# Mutations in a minibinder against a MarR family regulator

The starting design is a 64-residue minibinder whose three helices all rest on the target, a DNA-binding MarR family transcriptional regulator from Halomonadaceae (possibly one domain of it).

Target sequence: MDNNNTKNKKDQKEDSKTKVGFQKFAFFSFDKEGYVMRLRKYETAVRRRIKQLRENKKMVSNKEALQSIEKEIKTLKGKLLNNTDNAVLYYFIEHIDYDNKVDMDKVKKTQKAIADELCLDNAEVSRAFKKLKELNLISFSKSGHALEKIWVSPFILWRGGAGAHYKLMKELREEFRGIPFETKLKAA

Starting binder: MSMKEFIKAALASLSEEDLKEFLENMDKRLDEIPDSGGFDFPKVLPSIFDQLSDLFIRNIVNSP

The predicted pose of the binder on its target:
Amino acid sequence: MDNNNTKNKKDQKEDSKTKVGFQKFAFFSFDKEGYVMRLRKYETAVRRRIKQLRENKKMVSNKEALQSIEKEIKTLKGKLLNNTDNAVLYYFIEHIDYDNKVDMDKVKKTQKAIADELCLDNAEVSRAFKKLKELNLISFSKSGHALEKIWVSPFILWRGGAGAHYKLMKELREEFRGIPFETKLKAA
Amino acid sequence: MSMKEFIKAALASLSEEDLKEFLENMDKRLDEIPDSGGFDFPKVLPSIFDQLSDLFIRNIVNSP
């Protein structure tokens, strides 16, 4: 019995140790440079859509269609990150820890204190927090004005275990393989 | 919110055609990794991750 327990524990340690070592190397390859490229891709996609709508606008004379296009352009412009938005996002990425959690010991814990740290306007930082959350680029929880937990979106960078990411993708594959496509969409 | 919940929510917002395309690509890429695991993670994870990032961007661009 002890031999079996030790064997299982030893096997888990070896697998864990190997996966942890590989995970660290893989993480650094995805980290900060990947973030810049993905956000550049995001900005390009938004700007390309705006340009397309401006060209479509030239081909339309209906007043309601023109107003709809102008409203969509305005919405898309609001999805572009300004300098304050980028500064706040970068501040969290620089202090990102495993599983995309910000290391709360390394950052200021109020929006005001972060604005002071970054030498930015308080109102602009407050709007940046709201905007980044609405765009699903960050998530955060507060107790009063105190930030308790901050996450950076896993869709722009990943700091965590490569094995954990692989396991998650395998779990998602199994969840979707065994269910008819229509049922999966309705359940969502 | 967990990472799994983030990804599931993004996938649930896709059209049937886009979701099917993603799942087929993910399935193909995961089959390139031996069941024992190993060094193939650097080849497969960026591809899946790039597709997840593209889903995110597409969803934001197309969102009202």

Binder helix 1 lies across target P154, F155, L168 and L172. Helix 2 follows the target from Y166 past R173 to F181, and helix 3 runs from target Y166 over F155 to Y42 and K79. All structures and binding outcomes here are predictions, with no affinity measurements behind them. Each mutant is built on and compared with the reference, the best design so far.

## 1. L30G, F39Y

Binder L30 packs against target Y166, M169, K170 and R173, while binder F39 has no steady contact. The predicted verdict is reduced binding, and the starting design stays. No reliable pose emerges, but glycine plausibly removes packing and loosens helix 2.

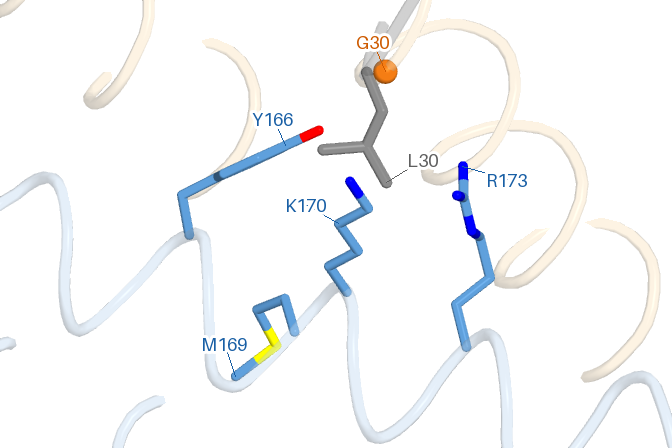
L30G beside target Y166, M169, K170 and R173, with the old side chain gray, the new orange and target residues blue. Dashes in these pictures mark polar contacts in a single prediction; the discussion ignores those that don't recur across predictions.

## 2. L23W, L30Q, F56L

Besides L30, this mutant changes binder L23, which touches target F176, and binder F56, which touches target N136, L137 and F155. It is dropped, being predicted to bind worse. Its placement is uncertain, so the cause remains open.

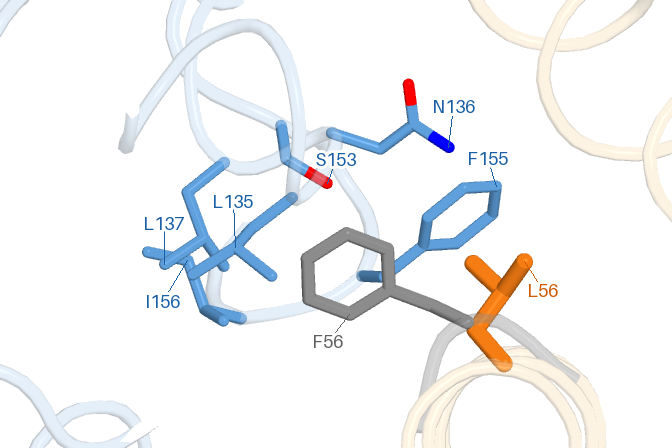
F56L near target N136, L137 and F155.

## 3. L11I, M26F, I60W

Binder L11 meets target F176, M26 meets target M169 and R173, and I60 meets target Y42, L135 and K79. Versus the reference, this mutant is expected to be the weaker binder and is discarded. The larger aromatics may crowd the interface, though there is no dependable pose to show it.

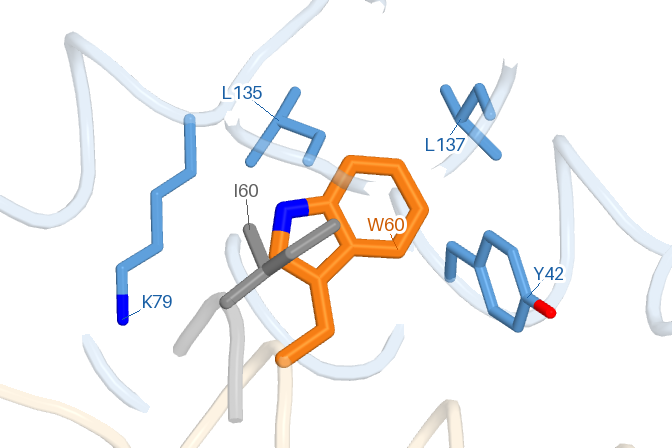
I60W near target Y42, K79 and L135.

## 4. F6L, L45I

Binder F6 rests on target S139 and P154, and L45 on target F30, A162, H165 and Y166. The computed verdict is essentially unchanged binding, so the reference stands. L6 touches target W151 and P154, while I45 keeps H165 and Y166, apparently an adequate hydrophobic substitute.

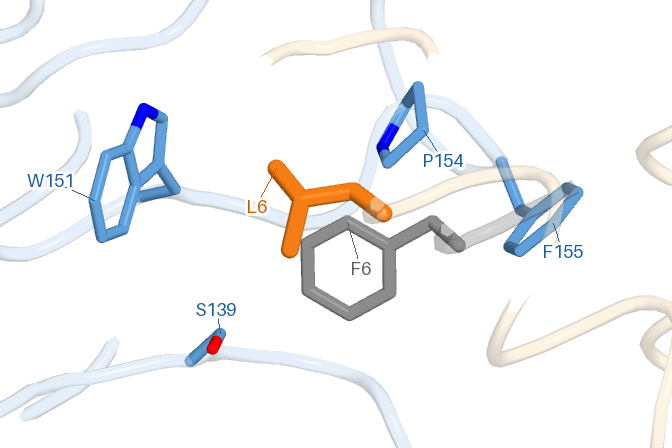
F6L near target S139, W151 and P154.

## 5. F6M, A10V

In helix 1, F6 contacts target S139 and P154, and A10 contacts target F155. This mutant is kept as the new reference, with far better predicted binding. M6 adds target N136, I138 and S153, and V10 adds N136. Flexible methionine probably follows this surface better than a rigid ring while valine fills spare room, although their contributions are not separated.

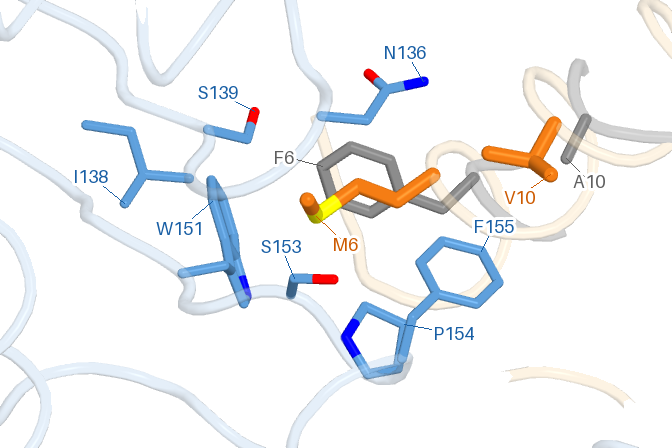
F6M and A10V near target N136, I138, P154 and F155.

## 6. D40N, F41M, P46Q

In helix 3, D40 lacks a steady partner, F41 touches target A162, G163 and Y166, and P46 touches target F27. Versus the reference, this mutant is predicted to bind more strongly and replaces it. M41 keeps target A162 and Y166, Q46 meets target F28, and binder D50 and S53 gain polar bonds to target R38. Removing proline may let the helix settle better.

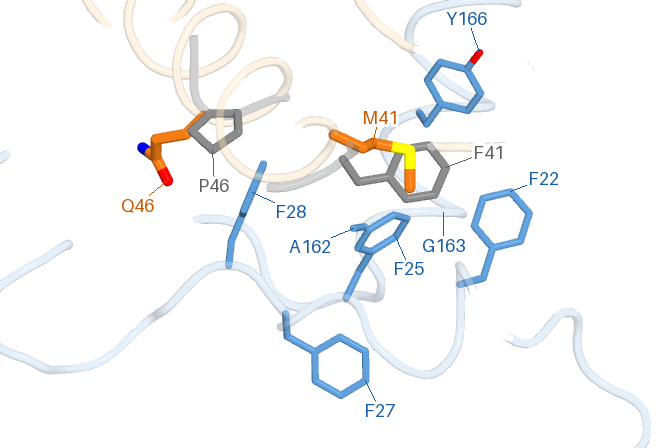
F41M and P46Q near target F27, F28, A162 and Y166.

## 7. K4Y, Q46L, V61W

Binder K4 forms salt bridges with target E171 and E175, Q46 touches target F28, and V61 lies against target A45, V46 and R49. The predicted verdict is greatly reduced binding, and the mutant is rejected. Y4 trades the bridges for hydrogen bonds, L46 keeps its contact, and W61 retains only target R49. Lost charge pairing and ill-fitting bulk are both plausible causes.

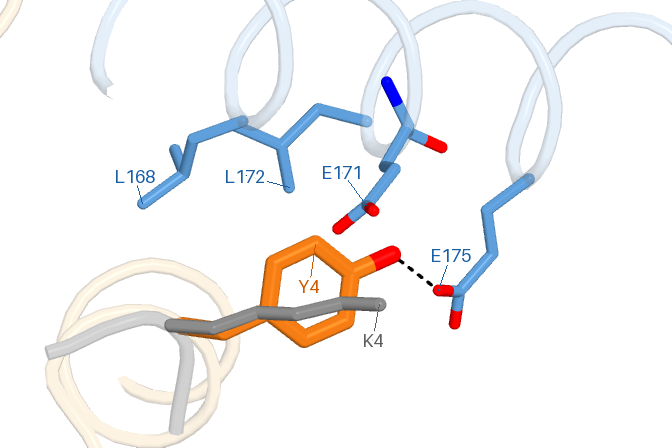
K4Y near target E171 and E175.

## 8. K4R, E16D, F56I

Binder K4 pairs with target E171 and E175, E16 touches target F181, and F56 spans target Y42, N136, L137 and F155. The mutant is dropped for weaker modelled binding. R4 preserves the salt bridges, but D16 approaches the like-charged target E182, and I56 keeps only target F155. Losing the ring's broad packing probably contributes.

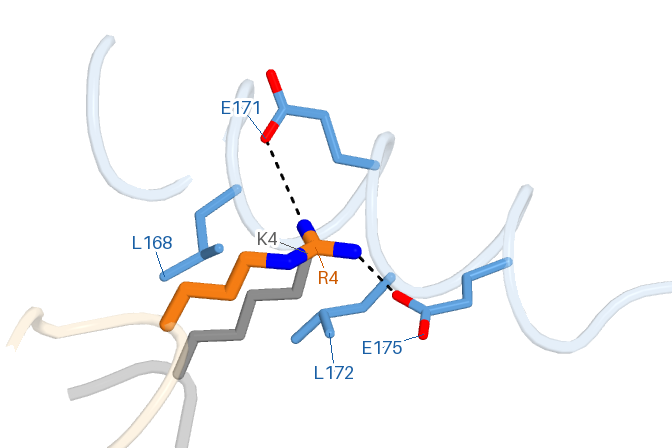
K4R near target L168, E171 and E175.

## 9. I7A, E16Q, L30Q

Binder I7 contacts target P154, F155 and L172, E16 contacts target F181, and L30 sits amid target Y166, M169, K170 and R173. This mutant is expected to bind less well than the reference, which stays. Q16 keeps its contact, A7 reaches only target F155, and Q30 exchanges its packing for a hydrogen bond to target R173. Reduced hydrophobic burial is the likely cost.

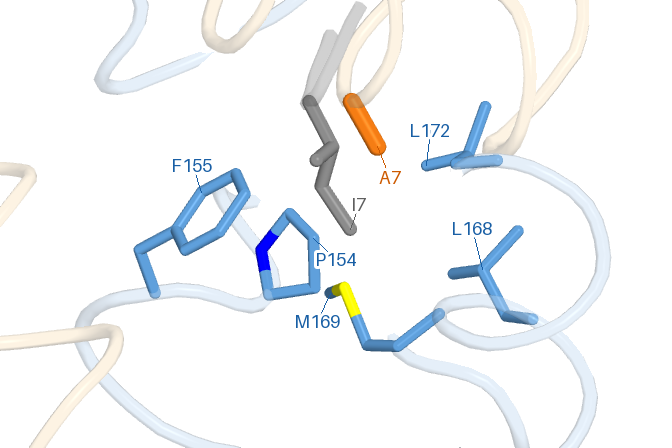
I7A near target P154, F155 and L172.

## 10. F49I, L52F, S63T

Binder F49 lies against target F28 and F155 through L157, L52 touches target F155, and the S63 backbone hydrogen-bonds to target K79. The computed verdict is reduced binding, so nothing carries forward. F52 and T63 keep their partners, whereas I49 touches only target W158, suggesting that the ring at 49 matters.

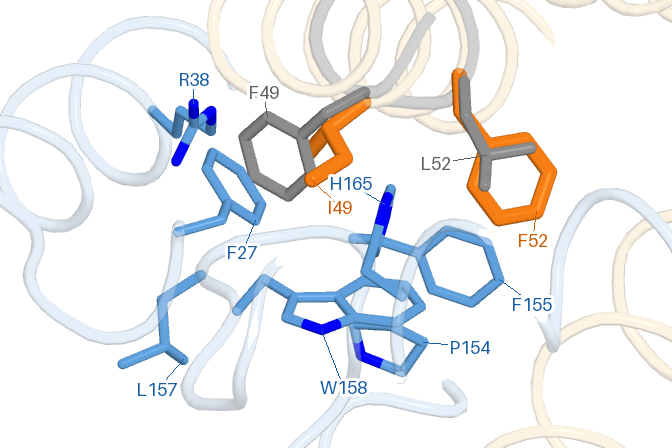
F49I and L52F near target F155, L157 and W158.

## 11. M3L, I7L, L11I

Binder M3 touches target D99, N100, P154 and W158, I7 touches target P154, F155 and L172, and L11 touches target F176. The prediction is no real gain or loss, leaving the reference in place. L3 swaps target D99 for L168, L7 keeps the same partners, and I11 adds target L172. This face seems to accept similarly sized hydrophobic residues.

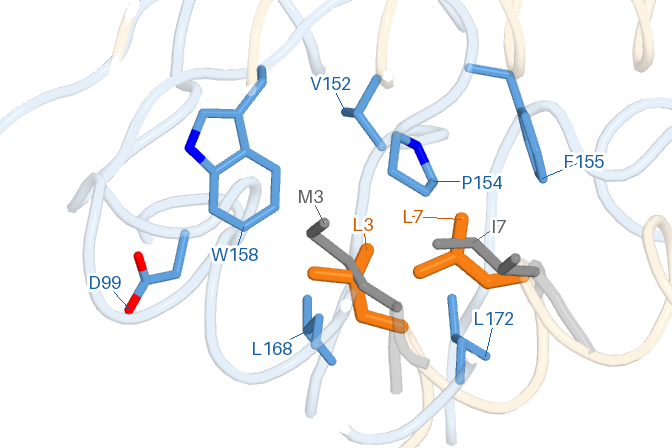
M3L and I7L near target P154, W158 and L168.

## 12. I7L, M26L, P34E

Binder I7 sits on target P154, F155 and L172, and M26 on target M169, L172 and R173, while P34 makes no lasting contact. Versus the reference, this mutant is modelled as the stronger binder and succeeds it. L7 adds target L168, L26 gives up target L172, and E34 gains a hydrogen bond to target Y166 and a salt bridge to R173. These polar links may explain the gain, though no mutant isolates them.

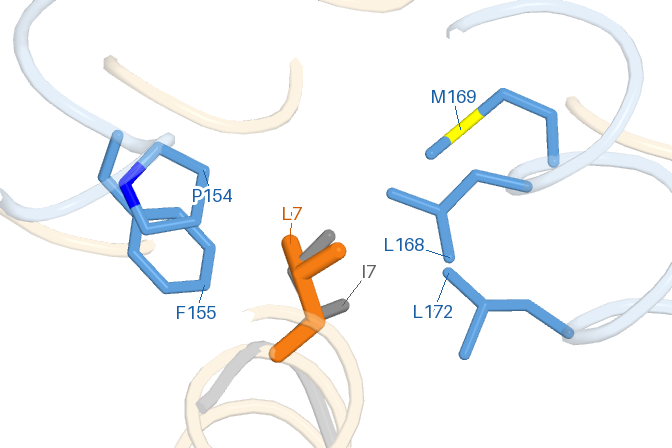
I7L near target P154, F155, L168 and L172.

## 13. L7W, V10I, L26R

Binder L7 contacts target P154, F155, L168 and L172, V10 contacts target N136 and F155, and L26 contacts target M169 and R173. The mutant is dropped, with far worse predicted binding. The binder shifts, W7 and I10 both lose target F155, and R26 keeps only target R173. Tryptophan may pry helix 1 out of place, and arginine probably suits its positive neighbor poorly.

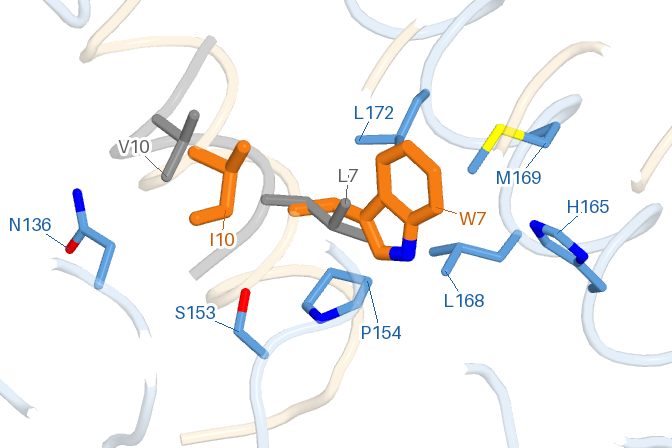
L7W and V10I near target N136, P154 and L168.

## 14. K20Q, L26M, D27R

Binder K20 touches target F181, L26 touches target M169 and R173, and D27 forms salt bridges with target R173 and R177. The predicted verdict is reduced binding, and the reference remains. Q20 loses steady contact, M26 regains target L172, and R27 loses the bridges, making charge reversal the likeliest cause.

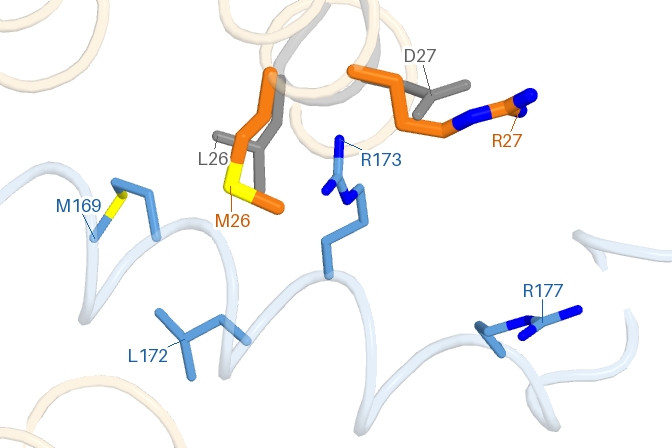
L26M and D27R near target M169, R173 and R177.

## 15. L7P, E16K, L23I

Binder L7 packs against target P154, F155, L168 and L172, E16 lies near target E182, and L23 touches target F176 and F181. Neither gain nor loss is predicted, so the reference is retained. P7 loses only target L168, K16 has no steady contact, and I23 trades target F181 for R177. Relief of charge repulsion might offset some cost, but the contacts do not explain why helix 1 tolerates proline.

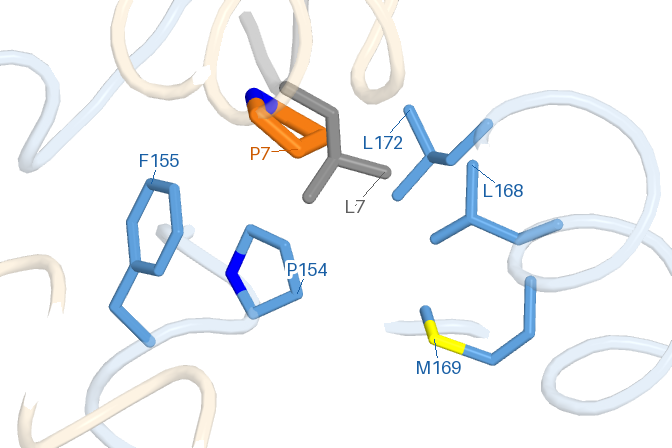
L7P near target P154, F155 and L172.

## The final design and what the target favors

The best design is mutant 12, predicted to bind far better than the start, with a confidently modelled interface. It carries F6M, I7L, A10V, M26L, P34E, D40N, F41M and P46Q.

Final binder: MSMKEMLKAVLASLSEEDLKEFLENLDKRLDEIEDSGGFNMPKVLQSIFDQLSDLFIRNIVNSP

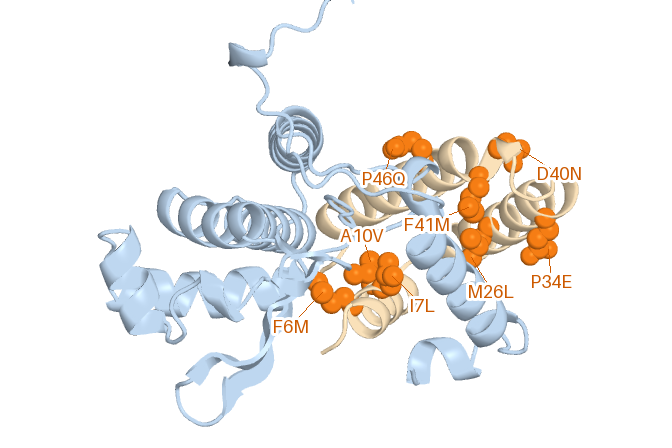
The final complex, with the target pale blue, the binder pale orange and side chains that differ from the start as orange spheres.

Because mutations come in groups, preferences at single positions are inferences. The predictions favor a closely fitted hydrophobic face around target P154 and F155: flexible methionine at binder position 6, moderate aliphatic side chains at 7 and 10, and phenylalanine at 49 and 56. They also favor leucine at binder positions 26 and 30, against target M169. Binder positions 3, 11 and 45 appear to accept conservative hydrophobic changes.

Around this core, the predictions favor complementary charge: a basic residue at binder position 4 for target E171 and E175, and acidic residues at 27, 31 and 34 for target R173, with 27 also reaching R177. They argue against tryptophan at binder positions 7, 60 and 61, glycine or glutamine at 30, aliphatic replacements at 49 and 56, and positive charge at 26 or 27.